A helical minibinder against a Clonostachys A/B barrel protein

A leucine on one of the target's helices sits in the middle of this site, with a proline, an isoleucine and other nonpolar residues nearby and charged side chains around the edge. The target is a stress-response A/B barrel domain-containing protein from Clonostachys, possibly just one domain of it, and the binder has 72 residues. All the structures and effects on binding described here are computed, and none is measured.

Target sequence: MAANQHVYHIILIKTKPSTTSIQIDEWAAVAKSNVGKIPGLLSSRIGTPQAPLSTARTKGYEVGVVMIFESAQALADFGKNPIHELSAKLSKEFAEDRLAFDFFDMPLSC

Starting binder sequence: GASEKDLESLEKLFEETVEGIRRLGRIVAEAIEEVKGKSPEAEEFFREFFREQVPRSLKNLEEAMEKVEEKQ

Co-folded model of the target and the binder:
């Protein structure tokens, strides 16, 4: 029953000081092109804080990702899928740290 | 008109573009090697991605060249 709830997969990336916008753009292009190629990946949204959004509370995390998977199993399968290897390598080049946070949408119940 | 400093900035952008493409090629090749024999689908996806990104990088350089020409 819970296996059919959508999962919101949140990633925040703290970027290295040497990070370029080109590196972020390359990585984002791969991550967004995964929709339709990764089973059960419904949506991917990626961005950086830009004016007028404040960075006062970002704690140095400069890249945000929201992926929506159709189920917890789809998220688990994504973690093992070799197709995401390129995006993982690209982000490793510029990530000092990443925080991962997964959740089901709160008003949903089985 | 274009200044010597504008032309120097173009040369630097060109060098950075070439280095960026080389770096991307290395990373794509490593990703392909890690999935070789496991996922032909992933290999093709990585190759197609690289083929799409090179023209995008060159377009950014072309746009910078056009801006220098507009100053003339």
């Amino acid at each position: 029953m819970a296996a059919n709830q959508h999962v919101y997969h949140i990633i925040l990336i703290k970027t290295k000081p040497s990070t370029t916008s080109i590196q972020i753009d390359e990585w984002a292009a791969v991550a967004k092109s995964n929709v339709g190629k990764i089973p059960g990946l419904l949506s991917s949204r990626i961005g950086t804080p830009q004016a007028p959004l404040s960075t006062a509370r970002t704690k140095g995390y400069e890249v945000g990702v929201v992926m929506i998977f159709e189920s917890a199993q789809a998220l688990a399968d994504f973690g093992k899928n070799p197709i995401h290897e390129l995006s993982a390598k690209l982000s490793k080049e510029f990530a000092e740290d990443r925080l991962a946070f997964d959740f089901f949408d709160m008003p949903l119940s089985c | 008109g274009a200044s010597e400093k504008d032309l120097e900035s173009l040369e630097k952008l060109f060098e950075e573009t070439v280095e960026g493409i080389r770096r991307l090629g290395r990373i794509v090749a490593e990703a392909i090697e890690e999935v070789k024999g496991k996922s032909p689908e992933a290999e093709e996806f990585f190759r197609e991605f690289f083929r799409e990104q090179v023209p995008r990088s060159l377009k950014n350089l072309e746009e910078a060249m056009e801006k220098v020409e507009e100053k003339q």

That central leucine is the target's Leu86. In the starting model, the binder's Val28 and Ala31 reach it from helix 1, and its Phe46 and Phe49 from helix 2. Toward the edge, binder Arg23, Arg26 and Glu34 form salt bridges with target Glu26, Glu93 and Lys89, respectively. Each mutant is made from the running best, initially this design, and compared with it.

The first mutant combines Glu34 to Lys, Phe45 to Tyr and Phe49 to Ile, and all told it is predicted to bind far more weakly. Glu34 lies between the target's Lys89 and Glu85, so reversing its charge would trade one repulsion for another. On helix 2, Phe45 rests against target Ser33, Lys37 and Ile83, while Phe49 covers Ala29, Val30 and Leu86. The mutant cannot be placed reliably on the target, leaving no new contacts to read and no way to apportion blame.

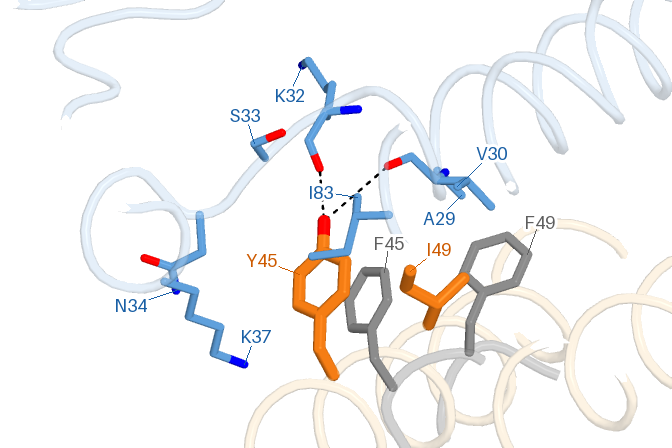
Phe45 to Tyr and Phe49 to Ile near target Val30, Ser33, Lys37 and Ile83, with old side chains in gray, new ones in orange and target residues in blue. Here and below, any dashes link polar atoms that lie close in one sampled model; some don't hold up in repeat predictions, and the text doesn't count them.

The Gln53 to Val mutant shows greatly reduced binding in the prediction. This helix 2 glutamine only grazes the target's Ala29, yet replacing it is enough to leave the docking uncertain. So slight a contact does not explain the loss, though valine's poor fit to helical backbones might contribute.

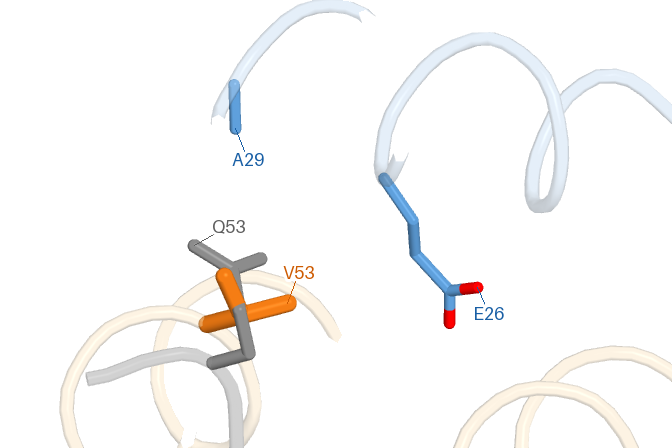
Gln53 to Val beside target Glu26 and Ala29.

Changing Ile27 to Leu and Glu34 to Arg sharply decreases the binder's predicted affinity. Ile27, on helix 1, fits against the target's Lys89, Leu90 and Glu93. Leucine keeps the volume but moves the branch point, while arginine would put a positive charge beside target Lys89. Either could matter, and no dependable arrangement emerges to tell them apart.

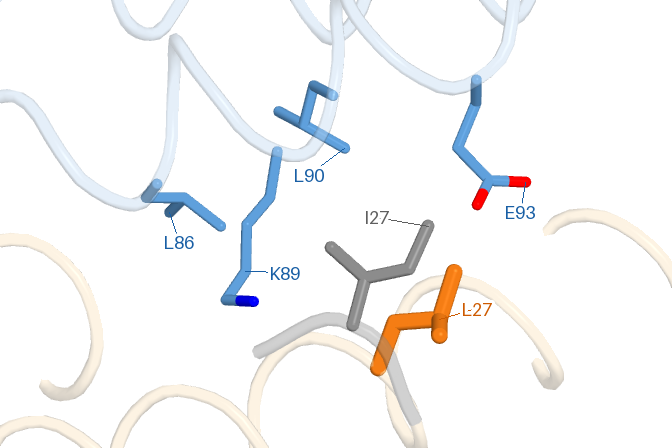
Ile27 to Leu, laid onto the earlier design's pose, with target Leu86, Lys89, Leu90 and Glu93.

For Ala31 to Gln with Phe49 to Tyr, the model gives severely impaired binding. Both original residues touch the target's Leu86, and Ala31 also meets its Lys89. The substitutions bring an amide and a hydroxyl toward a largely nonpolar patch, where they may lack partners, but the modelled complex is too uncertain to show this.

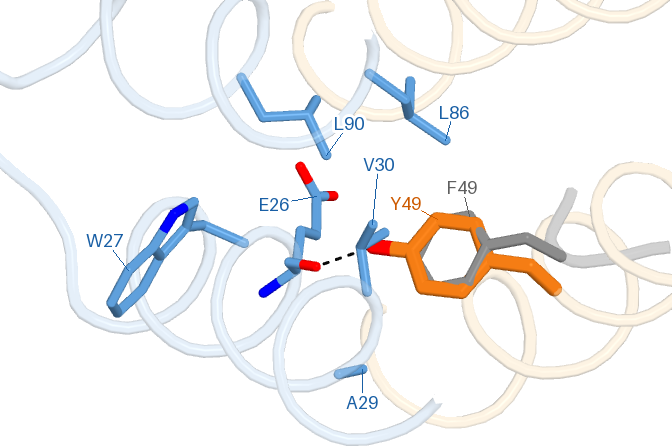
Phe49 to Tyr among target Trp27, Ala29, Val30, Leu86 and Leu90.

As a variant of the running best, Phe49 to Asp is expected to be a much weaker binder. It has no well-defined position on the target, and here a single substitution is responsible. A carboxylate is costly to strip of water, and the target's Ala29, Val30 and Leu86 presumably offer it nothing in return.

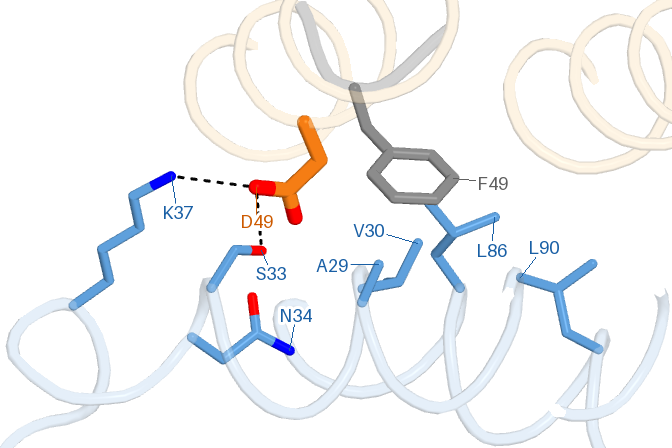
Phe49 to Asp with target Ala29, Val30, Leu86 and Leu90.

With Gly20 to Tyr, Glu34 to Leu and Phe45 to Ile, predicted binding is far down on the running best. Gly20, on helix 1, just brushes the target's Glu26, and a tyrosine ring may be too large there. The mutant also gives up the salt bridge to target Lys89 and the ring lying over target Ile83. Its placement is unreliable, so these remain possibilities.

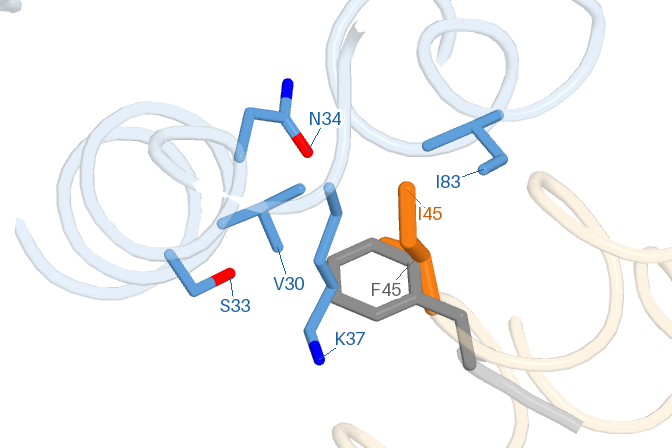
Phe45 to Ile, superimposed on the earlier design's pose, with target Ser33, Lys37 and Ile83.

The mutant pairing Ile27 to Met with Phe46 to Met is modelled as binding much more weakly. Phe46 ordinarily lies against the target's Ile83, Glu85 and Leu86, and Ile27 against the next stretch of that helix. Methionine is hydrophobic but flexible, and two of them may define the surface less well. No convincing complex forms.

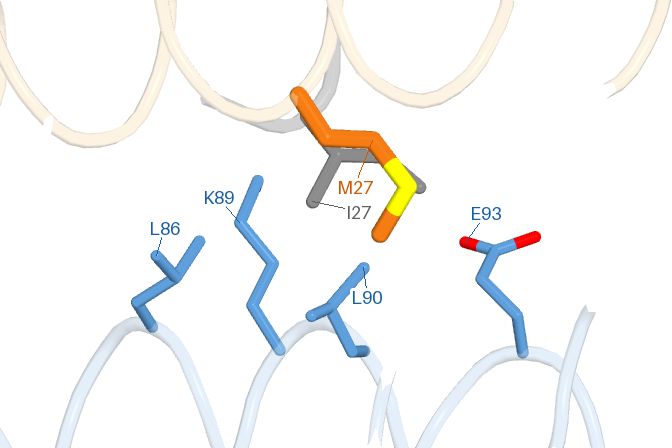
Ile27 to Met with target Leu86, Lys89, Leu90 and Glu93.

Ala31 to Ser together with Phe45 to Pro shows a steep fall in computed binding. Serine adds polarity beside the target's Leu86, while proline removes the ring from target Ile83 and takes a backbone hydrogen bond out of helix 2. Proline is the natural suspect, but it is not tested alone and the docking is unresolved.

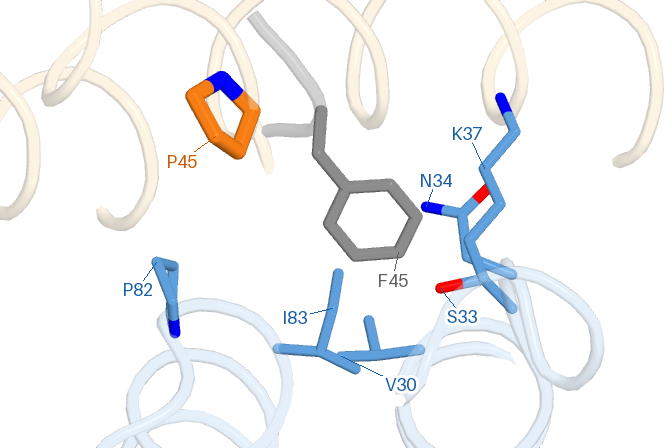
Phe45 to Pro near target Ser33, Lys37, Pro82 and Ile83.

Combining Ala31 to Glu, Phe49 to Leu and Gln53 to Leu greatly lowers predicted affinity. The glutamate would put a charge near the target's Leu86 and Glu85, and the leucines reshape the surface facing its Ala29. Again the binder finds no settled position, so this says little about either leucine individually.

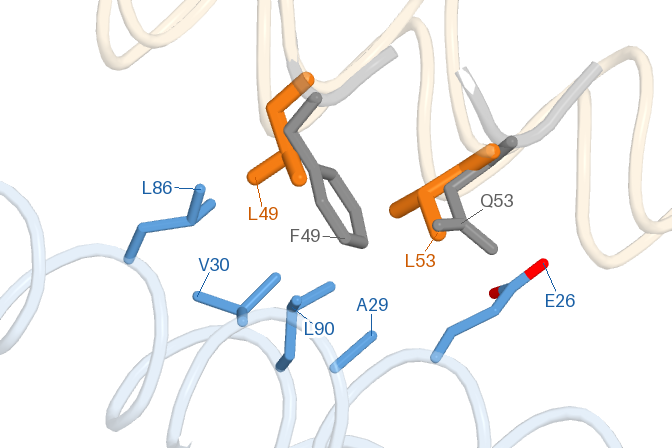
Phe49 to Leu and Gln53 to Leu with target Glu26, Ala29, Val30 and Leu86.

For Glu34 to Lys, Ser39 to Leu and Ala42 to Val, the model returns heavily impaired binding. Ser39, in the connecting loop, and Ala42, early in helix 2, both touch the target's Pro82, and Ala42 also meets its Ile83. Larger side chains could crowd this corner, and the bridge to target Lys89 is forfeited too. There is no trustworthy structure to decide the matter.

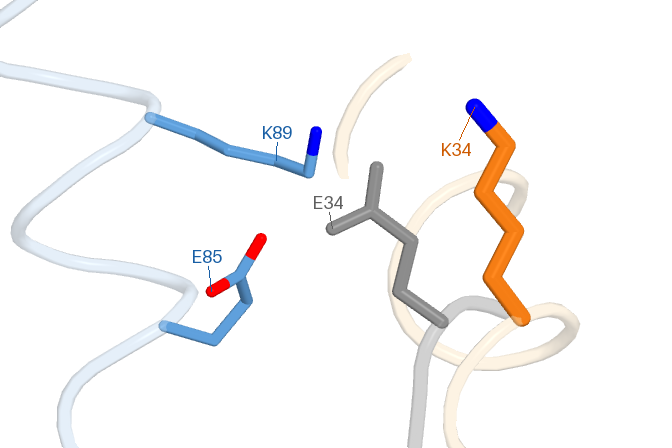
Glu34 to Lys, placed on the earlier design's pose, with target Glu85 and Lys89.

The mutant carrying Leu13 to Tyr, Gly20 to Ser and Phe49 to Thr is predicted to be a stronger binder, and becomes the running best. On helix 1, Leu13 has no lasting contact, whereas tyrosine reaches the target's Ile22, and Ser20 adds a hydrogen bond to target Glu26. Thr49 keeps contact with target Val30 and Leu86 while letting go of Ala29, so a ring is not essential there. Binder Arg23 now touches target Glu93, while binder Ala31 and Val35 lose target Leu86 and Pro82, respectively. The binder seems to reseat a little, and the gain belongs to the three substitutions jointly.

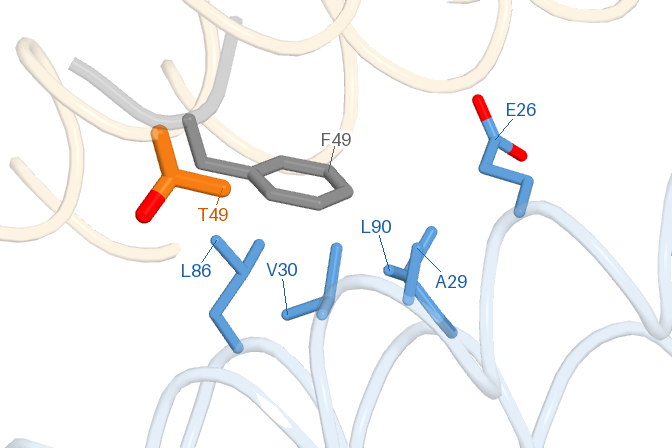
Phe49 to Thr with target Ala29, Val30, Leu86 and Leu90.

With Val28 to Leu and Arg56 to Glu, predicted binding drops far below the new running best, and the complex loses definition. Val28 touches the target's Leu86, where a longer side chain might crowd. Arg56, on helix 2, lies against target Ala29 and bridges to Asp25, so glutamate would turn attraction into repulsion. That is a plausible cause, though not an isolated one.

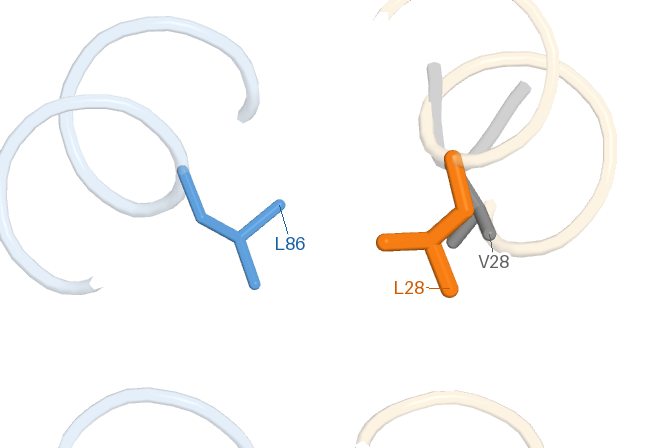
Val28 to Leu beside target Leu86.

The Phe46 to His mutant is predicted to bind about the same, and is not carried forward. The smaller, more polar ring keeps the target's Ile83 but loses its Leu86. The bridge from binder Arg23 to target Glu26 also goes, as does the contact of binder Ala42 with target Ile83. The contacts do not reveal why these losses cost so little.

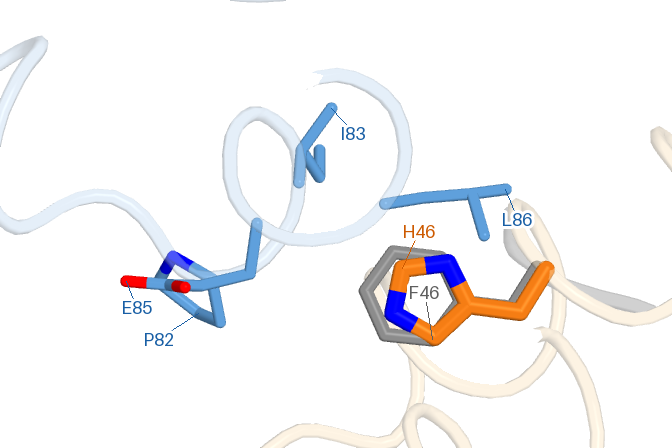
Phe46 to His with target Pro82, Ile83, Glu85 and Leu86.

Ser57 to Leu shows improved binding in the model and joins the running best. The serine, on helix 2, makes no persistent contact, and leucine only skims the target's Ile22 and Glu26. Binder Arg56 gains a hydrogen bond to the backbone of target Asp25, while binder Arg23 loses its bridge to target Glu26. Leucine favors helices, so the benefit may come partly from steadying this segment.

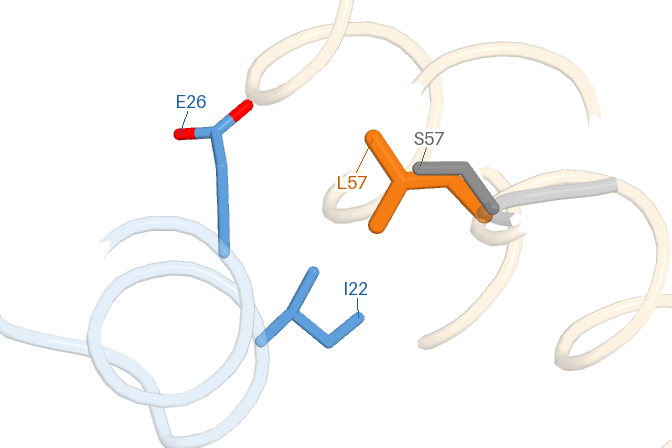
Ser57 to Leu near target Ile22 and Glu26.

Changing Ala31 to Leu and Phe46 to Tyr increases predicted affinity, and both substitutions are kept. In the preceding design Ala31 touches only the target's Lys89, but leucine spans Glu85, Leu86 and Lys89. Tyr46 holds on to target Leu86, exchanges Ile83 for Pro82, and hydrogen-bonds to that proline's backbone. Binder Phe45 gains target Leu86, and binder Arg23 bridges to target Glu93. Meanwhile binder Val28 leaves Leu86, and binder Glu34 loses both its bridge to Lys89 and its repulsion with Glu85. Fuller nonpolar coverage and a satisfied hydroxyl probably outweigh the losses, though neither substitution is tested alone.

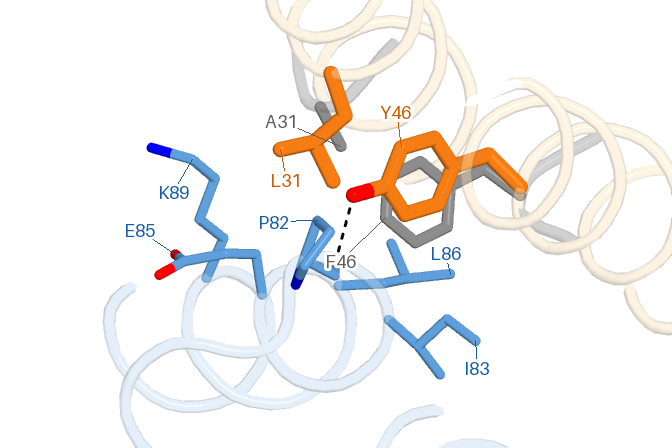
Ala31 to Leu and Phe46 to Tyr with target Pro82, Ile83, Glu85, Leu86 and Lys89.

For Ile27 to Ala, Ser39 to Asp and Phe50 to His, the model gives much poorer binding. Ala27 keeps the target's Lys89 but no longer reaches Leu90 or Glu93, and Asp39 loses a faint contact with target Pro82. Position 50, on helix 2, has no consistent target contact either way, so any effect may be internal. Binder Glu30 gains a bridge to target Lys89, and binder Ser20 is again hydrogen-bonded to target Glu26. However, three binder contacts of a more established kind, Arg23 with Glu93, Glu41 with Ile83 and Phe45 with Leu86, disappear. The new polar interactions apparently cannot make up for the lost packing.

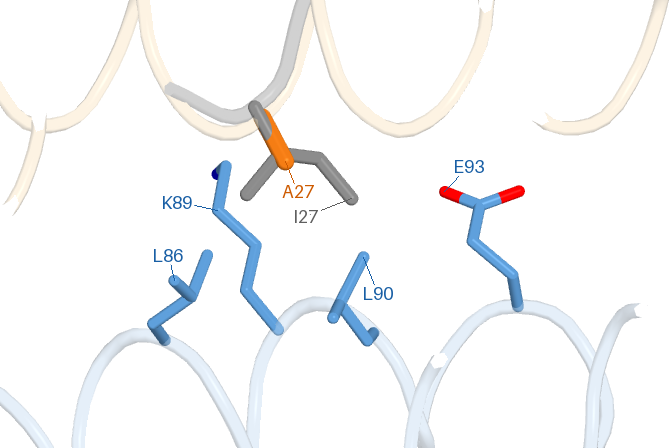
Ile27 to Ala with target Leu86, Lys89, Leu90 and Glu93.

The best design overall therefore carries Tyr13, Ser20, Leu31, Tyr46, Thr49 and Leu57. It is predicted to bind far better than the start, with a confidently modelled interface.

Final binder sequence: GASEKDLESLEKYFEETVESIRRLGRIVAELIEEVKGKSPEAEEFYRETFREQVPRLLKNLEEAMEKVEEKQ

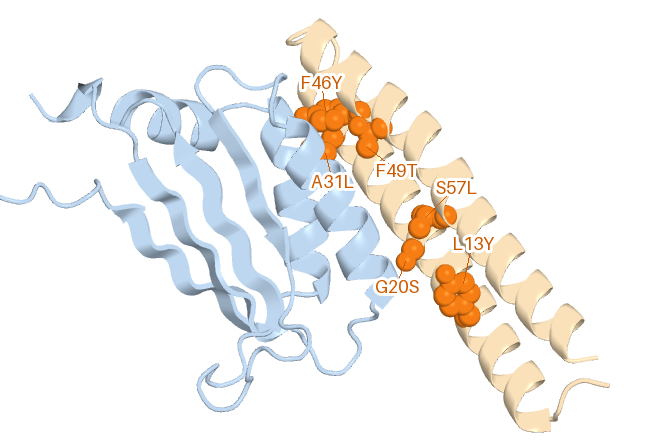
The whole final complex, with the target in pale blue, the binder in pale orange and the side chains that differ from the start as orange spheres.

The predictions favor a binder that surrounds the target's Leu86 with uncharged side chains: leucine at 31, phenylalanine at 45, tyrosine at 46 with a hydrogen bond to the target's Pro82 backbone, and threonine at 49. They favor Ile27 against target Leu90, a small Ala42 by target Pro82, and Gln53 near target Val30. At the margin, Tyr13 and Leu57 extend the binder toward target Ile22, while Arg23 and Arg26 pair with target Glu93 and Arg56 with target Asp25. The clearest things to avoid are aspartate at 49 and valine at 53, each predicted to be damaging alone. Replacing Ile27 or Phe45, putting polar residues at 31, and reversing the charge at 34 or 56 also look unfavorable, although that evidence comes only from combined substitutions.